Editing a nanobody against a bacterial DUF4402 domain-containing protein

The starting design was a 118-residue nanobody, modelled against strands and neighbouring loops of a bacterial DUF4402 domain-containing protein. All structures, and the effects of edits inferred from them, were computed rather than measured. Residues are numbered sequentially along each chain, not by an antibody scheme.

Target: MRSYLFAAAVMSLFATPALAQSGNVETRTGTIRAQVVRPLVLSHWSGFALRFGRFTAGTTPGTVVITASGGATATGGTTFVSGSTTATDRLIARGEPNRLISITTGPGSVSNGSATMSFTTVPSLPAGFIPAAGAGFFTVGGTLSVPSGQAPGNYTGTYPVTVSYN

Starting design: QVQLVESGGGLVQPGGSLRLSCVDSRSILSLYSNNWYRQAPGKERELVAALSRGGDAGYADSVKGRFTISRDNAKNTVYLQMRDLKPEDTAVYYCNLQPETEFSDGPWGQGTQVTVSS

Predicted structure:
Amino acid sequence: MRSYLFAAAVMSLFATPALAQSGNVETRTGTIRAQVVRPLVLSHWSGFALRFGRFTAGTTPGTVVITASGGATATGGTTFVSGSTTATDRLIARGEPNRLISITTGPGSVSNGSATMSFTTVPSLPAGFIPAAGAGFFTVGGTLSVPSGQAPGNYTGTYPVTVSYN
Amino acid sequence: QVQLVESGGGLVQPGGSLRLSCVDSRSILSLYSNNWYRQAPGKERELVAALSRGGDAGYADSVKGRFTISRDNAKNTVYLQMRDLKPEDTAVYYCNLQPETEFSDGPWGQGTQVTVSS
Repeated sequence: MRSYLFAAAVMSLFATPALAQSGNVETRTGTIRAQVVRPLVLSHWSGFALRFGRFTAGTTPGTVVITASGGATATGGTTFVSGSTTATDRLIARGEPNRLISITTGPGSVSNGSATMSFTTVPSLPAGFIPAAGAGFFTVGGTLSVPSGQAPGNYTGTYPVTVSYN
Repeated sequence: QVQLVESGGGLVQPGGSLRLSCVDSRSILSLYSNNWYRQAPGKERELVAALSRGGDAGYADSVKGRFTISRDNAKNTVYLQMRDLKPEDTAVYYCNLQPETEFSDGPWGQGTQVTVSS
């Protein structure tokens, strides 16, 4: 970026050129800009989880889908049982108020100790502005793949979440 | 218009208990995530408890084990039960409603003052 003085000679140059005596010195004032922003921190409160609920695996493959808004469906050979509780996960992003961040969630797997199932995830928003209070919740839904005849048991697992300033 | 009303605050001794209530005459609270915040003098407003639309509850570390958030759908009321109160819990407490798919933390009511005298 060019921003300076030109010596259109004619005028000059007033100071001309310089011209100049021993000890000729020129000094200018520069401008420094810097910004310190709050660290971006991702938190997960232990009461929240992505919960695919309770279901039976059938003789054909199926899925369980939890939308980021909390809707729940089971497809294919997979059937919810009575009393099944499903939920989105919730996480807190804390950082610079009114700053845009990106939110990415990745796939994972759940295990009952011997068998596994894979799942994908989706955040409630791929990007958003940190609220004026400096923190806010977002949700995470997902899709669990349920093979035919999947072993019974209680399955748990994890998935990655990344937030970044834009 | 959303009209959040918090109540149940007051003065208690350390170790005491209070139950805060939150109602909104225009909203069905079970359709939203319900959050409790607090703001002490000279400090930023901080989130202390949250109840998801699906019924999961979460708490800030500073209150975990002492505070319990709940919702009574028949009364359309959200509660914050506070036990073993400490002087550092002194603040104005606010509730708010949050749709599951938003990053929003307002609008706010007037709040209810909790004072724990040492």

In the binder's CDR3 loop, Phe103 lay on a largely nonpolar target patch that included Ile101, Phe129, Pro131 and Phe137. Binder Gln98 and Asp105 hydrogen-bonded to the target backbone at Phe137 and Ala133, respectively, and binder Glu100 rested on target Thr139. In CDR2, Ala50 touched target Phe137, while Asp56 lay against target Phe48 and formed a salt bridge with target Arg51. From the framework, Glu44 paired with target Arg38, Leu47 met target Trp45 and Phe137, and Lys64 hydrogen-bonded to target Ser46.

Each variant was made from, and compared with, the best design so far, called the baseline.

1. As I read the prediction, aspartate 56 to glutamate with threonine 101 to asparagine was a loss for binding. Binder Asp56 had paired with target Arg51, while Thr101 in CDR3 had only grazed target Ser124 and Leu125. Glutamate keeps the charge but adds a carbon, which may have spoiled the pairing. The variant could not be placed reliably, however, and either edit could have been responsible. Neither was kept.

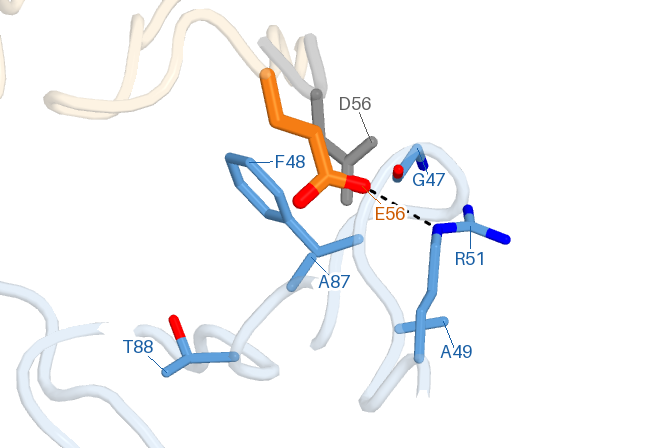
Aspartate 56 to glutamate near target Phe48 and Arg51, with the old side chain gray, the new one orange and target residues blue. In every panel, a dashed line is a polar contact in that particular model; the description keeps to bonds found in a majority of the models.

2. For leucine 51 to asparagine, alanine 57 to glycine and tyrosine 59 to isoleucine, predicted binding was about steady. Binder position 51, previously without a stable contact, gained a backbone hydrogen bond to target Arg90. The other two CDR2 positions still only brushed target Trp45, Gly47 and Phe48. Some packing appeared elsewhere, but the extra contacts brought no clear benefit, and the baseline stood.

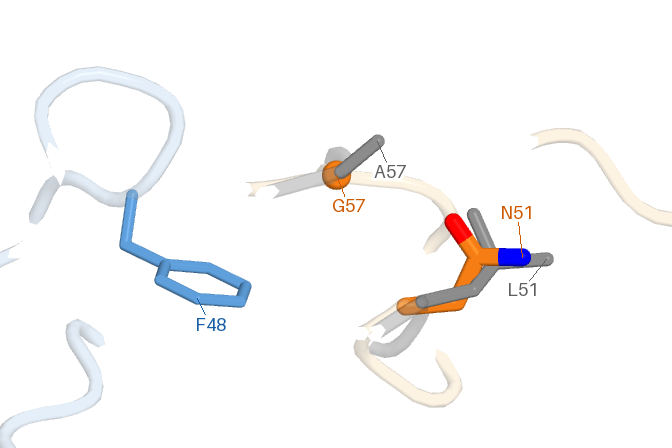
Alanine 57 to glycine and leucine 51 to asparagine, with target Phe48.

3. With aspartate 56 to arginine and glycine 58 to tyrosine on the binder, predicted affinity decreased. No dependable pose emerged. Arginine would put a positive charge beside target Arg51, and tyrosine would add bulk where glycine had skirted target Trp45 and Phe48. Repulsion and crowding were both plausible, and both edits were dropped.

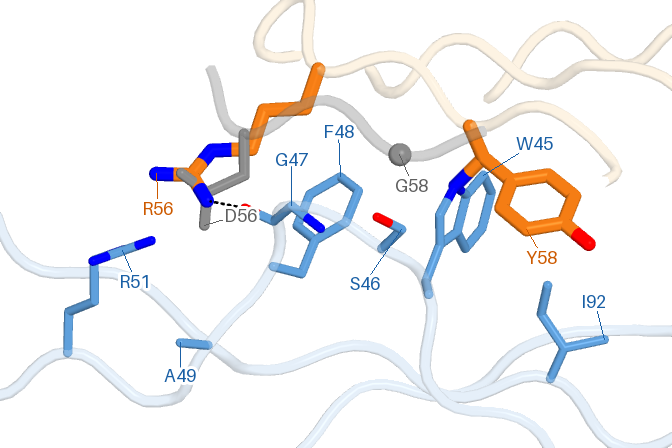
Aspartate 56 to arginine and glycine 58 to tyrosine, with target Trp45, Phe48 and Arg51.

4. When binding was computed for serine 33 to alanine with alanine 50 to methionine, the result was a gain over the baseline. In CDR1, Ser33 had hardly reached target Arg90, whereas Ala33 sat against target Phe137. Binder position 50 extended its contacts from target Phe137 alone to Trp45, Phe48 and Ile92 as well. A long, flexible, nonpolar side chain plausibly suited this cluster, although neither edit was tested alone. Both were carried forward.

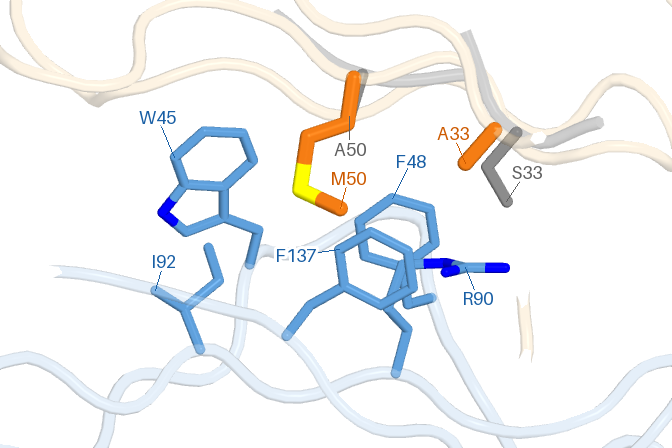
Alanine 50 to methionine and serine 33 to alanine among target Trp45, Phe48, Arg90, Ile92 and Phe137.

5. Here was the takeaway for phenylalanine 103 to methionine: predicted binding improved. Methionine kept the contacts with target Ile101, Gly136, Phe137 and Phe138, added target Ile130, and gave up target Ile103, Gly128, Phe129 and Pro131. Touching less of the target was no handicap, perhaps because a flexible chain fitted the patch better than a rigid ring. Met103 joined the baseline.

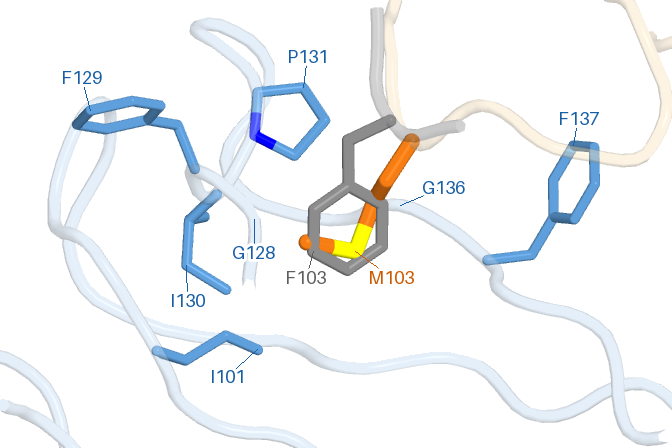
Phenylalanine 103 to methionine beside target Ile101, Ile130 and Phe137.

6. With aspartate 56 to glutamate and glycine 58 to alanine, modelled engagement of the target waned sharply. The variant had no trustworthy pose. Glutamate had now appeared in two losing variants, suggesting that reach mattered at target Arg51, though the added methyl near target Trp45 and Phe48 might also have hurt. The baseline was retained.

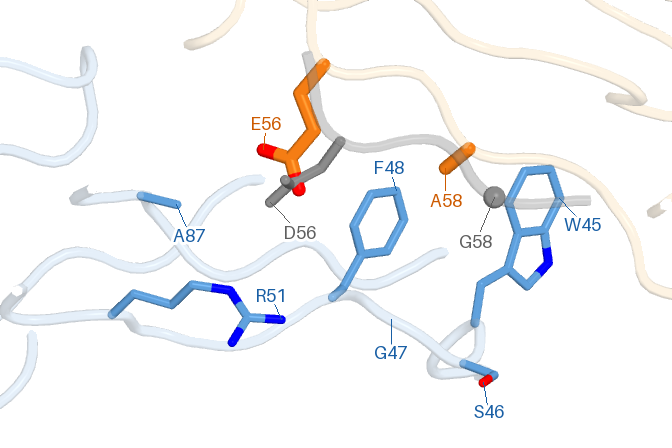
Aspartate 56 to glutamate and glycine 58 to alanine, with target Trp45, Phe48 and Arg51.

7. The way I saw it, methionine 103 to tryptophan was a large loss for predicted binding. Tryptophan covered more of the target patch, adding Ala93, Phe129 and Pro131 among others, and hydrogen-bonded to the backbone of target Phe137. Meanwhile, binder Met50 lost target Trp45, and binder Asp56 lost its salt bridge. The bulky ring may have shifted the nanobody at the expense of CDR2. Methionine stayed.

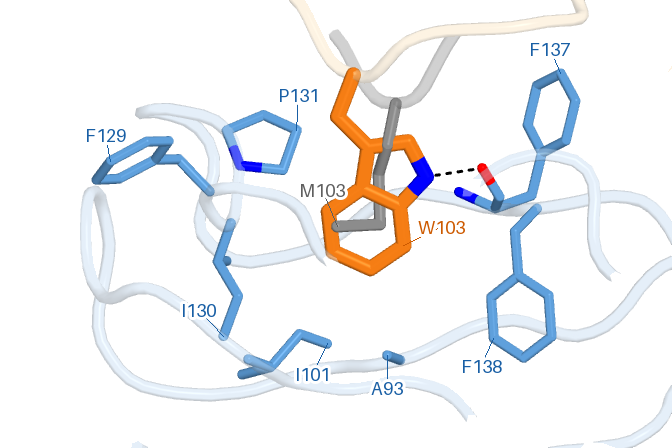
Methionine 103 to tryptophan beside target Ala93, Phe129, Pro131 and Phe137.

8. For arginine 53 to threonine, tyrosine 59 to phenylalanine and aspartate 105 to threonine, predicted binding was higher. Binder position 53 lost its faint contact with target Ser69 and Arg90, and position 59 still skimmed target Trp45. Binder position 105 gave up its packing and a hydrogen bond to the backbone of target Ala132. Elsewhere, binder Asn35, Tyr37 and Met103 gained packing against target Phe137, Ala133 and Leu125, respectively. Removing a positive charge near target Arg90 may have helped, but the credit could not be divided. All three edits were adopted.

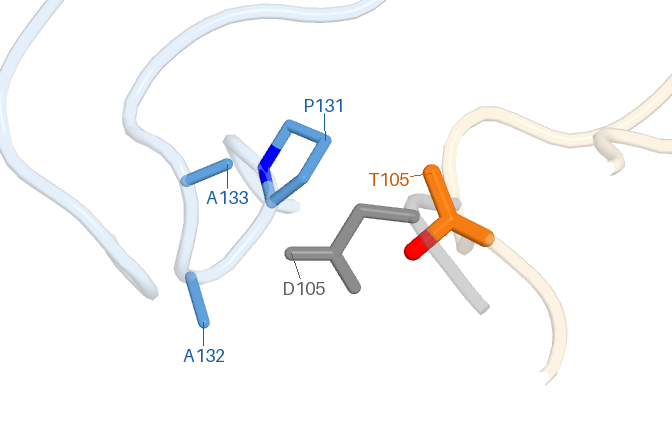
Aspartate 105 to threonine beside target Pro131, Ala132 and Ala133.

9. With glutamate 100 to leucine on the binder, computed affinity fell far below the baseline. In that baseline, binder Glu100 formed a salt bridge with target Arg90. Leucine cannot make this pairing, which probably contributed to the drop, although no reliable pose was available to confirm it. The edit was discarded.

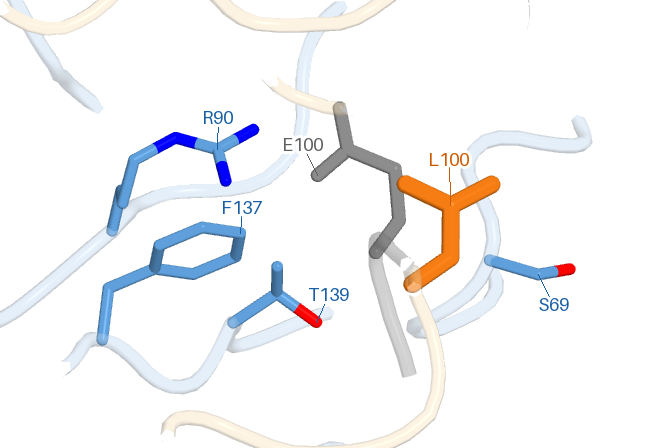
Glutamate 100 to leucine, laid onto the earlier design's pose near target Arg90 and Thr139.

10. Binding was next modelled for glutamate 100 to aspartate, and the result was a large loss. Aspartate kept the bridge to target Arg90, and added a backbone hydrogen bond to target Ser124 and contact with target Thr139. Binder Thr101, however, came away from target Ser69. These contacts did not explain so large a fall; the shorter acid may have strained the loop. Glutamate remained.

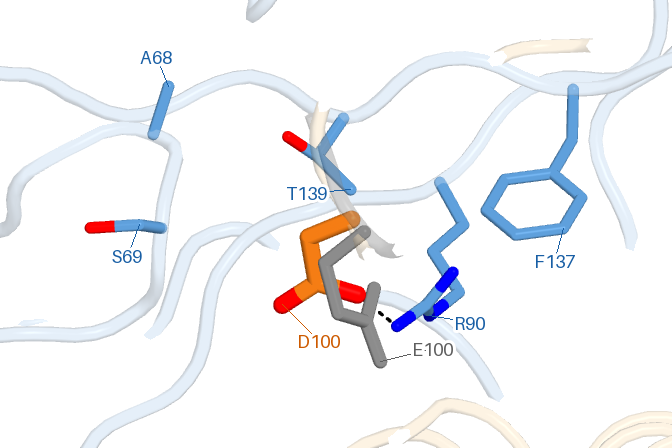
Glutamate 100 to aspartate near target Ser69, Arg90 and Thr139.

11. The takeaway for serine 52 to glutamate with threonine 101 to tyrosine was that predicted binding deteriorated badly. Ser52 in CDR2 had lightly touched target Arg90, and binder Thr101 had rested on target Ser69. Either larger replacement might have crowded the interface, but the pose was too uncertain to tell. Neither was kept.

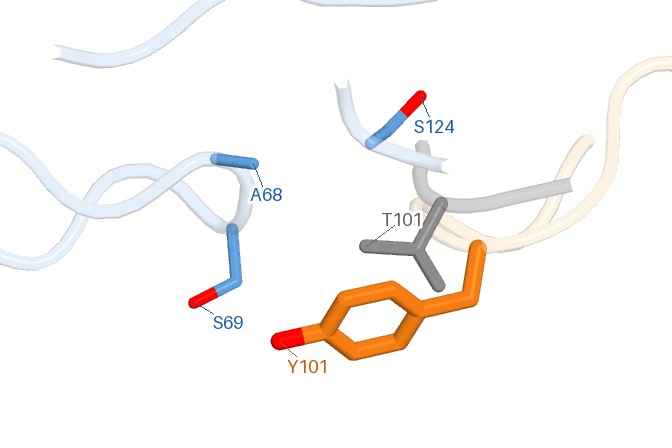
Threonine 101 to tyrosine near target Ala68, Ser69 and Ser124.

12. After methionine 50 to leucine, serine 52 to histidine and threonine 105 to isoleucine, predicted engagement waned greatly. Binder Met50 had spanned target Trp45, Phe48, Arg90, Ile92 and Phe137, while the other two positions made only glancing contacts. Branched leucine may have lacked the reach, or histidine may have been too large. Without a credible pose the cause stayed open, and the baseline held.

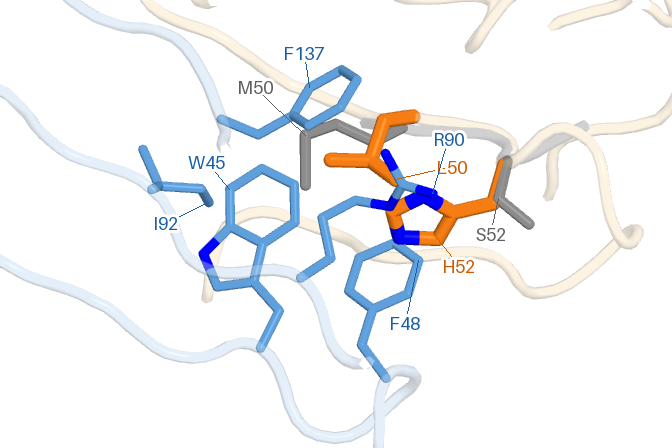
Methionine 50 to leucine and serine 52 to histidine, laid onto the earlier design's pose near target Trp45, Arg90 and Phe137.

13. To my eye, aspartate 56 to serine, phenylalanine 59 to methionine and threonine 101 to isoleucine amounted to a heavy loss for predicted binding. The variant found no convincing placement. Serine removed the charge that paired with target Arg51, a likely cost, though the edits beside target Trp45 and Ser69 could have contributed. All were dropped.

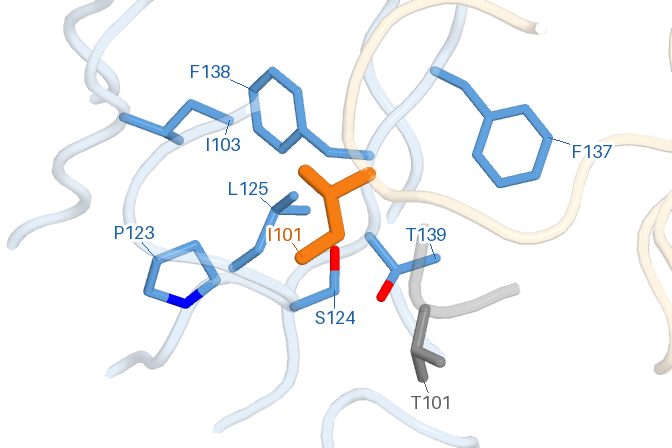
Threonine 101 to isoleucine, laid onto the earlier design's pose near target Ser124, Leu125 and Thr139.

14. For aspartate 56 to tyrosine, modelled binding was much lower. Tyrosine lay against target Phe48, Arg51 and Ala87 but made no salt bridge, and binder Asn35 and Tyr37 lost their packing on target Phe137 and Ala133. This lone edit gave more direct evidence for aspartate, suggesting that added packing could not replace the charge pair. Asp56 stayed.

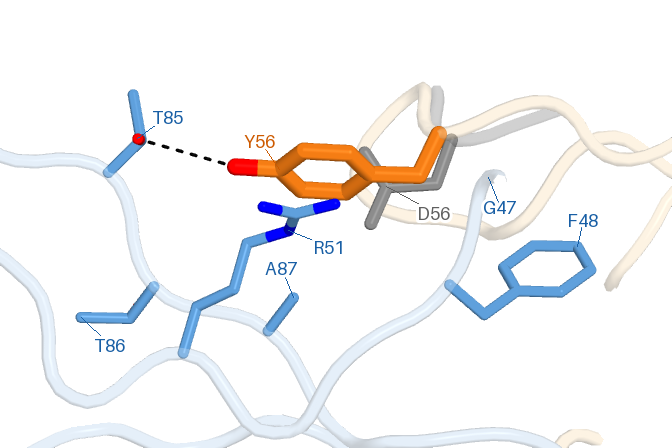
Aspartate 56 to tyrosine beside target Phe48, Arg51 and Ala87.

15. With alanine 33 to serine and glutamate 102 to asparagine on the binder, predicted affinity increased. The restored serine kept alanine's contact with target Phe137 and added a hydrogen bond to target Arg90. In CDR3, Asn102 grazed target Phe137, as glutamate had, and also target Leu125. The new bond or the removed charge could have been responsible, and both edits were kept.

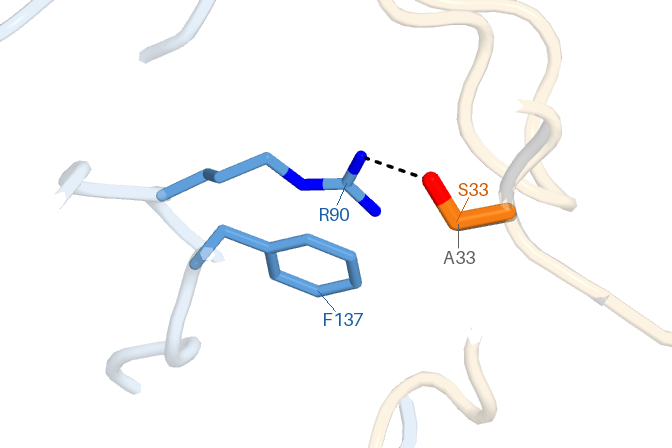
Alanine 33 to serine beside target Arg90 and Phe137.

16. When binding was computed for leucine 51 to serine with glycine 58 to leucine, the result was a steep loss. Binder Leu51 had scarcely met target Arg90, and the variant gave no reliable pose. Leucine may not have fitted where glycine lay beside target Trp45 and Phe48, or serine may have weakened the internal support of CDR2. The baseline was unchanged.

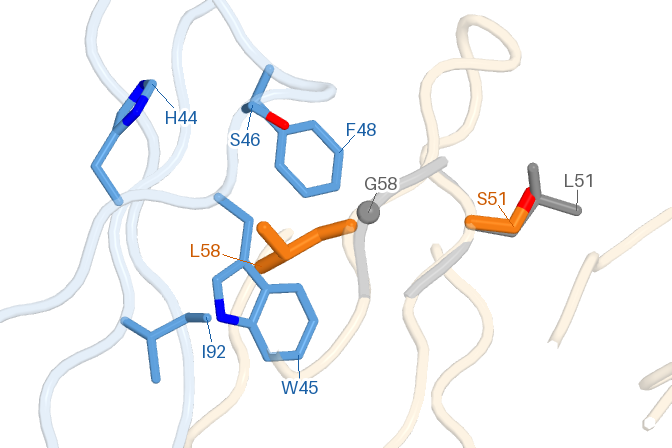
Glycine 58 to leucine and leucine 51 to serine, laid onto the earlier design's pose near target Trp45, Phe48 and Ile92.

Variant 15 was the best overall, with a confidently modelled interface and far better predicted binding than the start. It differed from the start by Met50, Thr53, Phe59, Asn102, Met103 and Thr105.

Final design: QVQLVESGGGLVQPGGSLRLSCVDSRSILSLYSNNWYRQAPGKERELVAMLSTGGDAGFADSVKGRFTISRDNAKNTVYLQMRDLKPEDTAVYYCNLQPETNMSTGPWGQGTQVTVSS

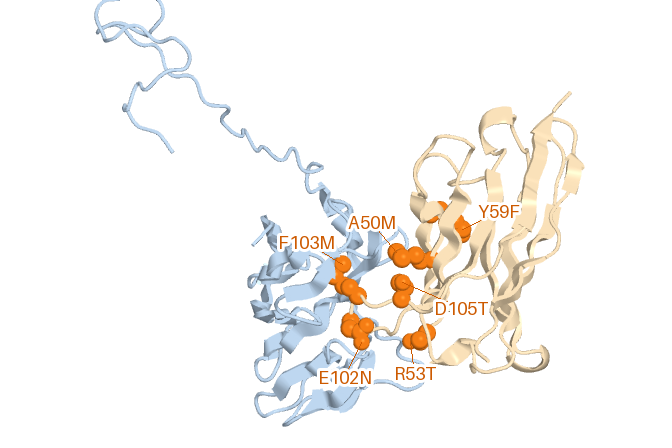
The final complex, with the target pale blue, the binder pale orange and side chains that differ from the start as orange spheres.

Against this target, the predictions favored flexible nonpolar packing supported by well-placed acids. Binder Met50 spanned target Trp45, Phe48, Ile92 and Phe137, although it was never tested alone. At binder position 103, facing target Ile101, methionine beat phenylalanine and far outdid tryptophan. The acids were best as aspartate at binder 56, for target Arg51, and glutamate at binder 100, for target Arg90. Binder Ser33, Asn35 and Gln98 gathered around target Phe137, while framework residues including Tyr37, Glu44, Leu47 and Lys64 added contacts that were never probed by edits.

The predictions disfavored changing the length or charge of either acid, and putting a bulky ring at binder 103 even when it added contacts. They also favored leaving binder Ser52, Gly58 and Thr101 small: every variant that enlarged one fared worse, though always in company with other edits.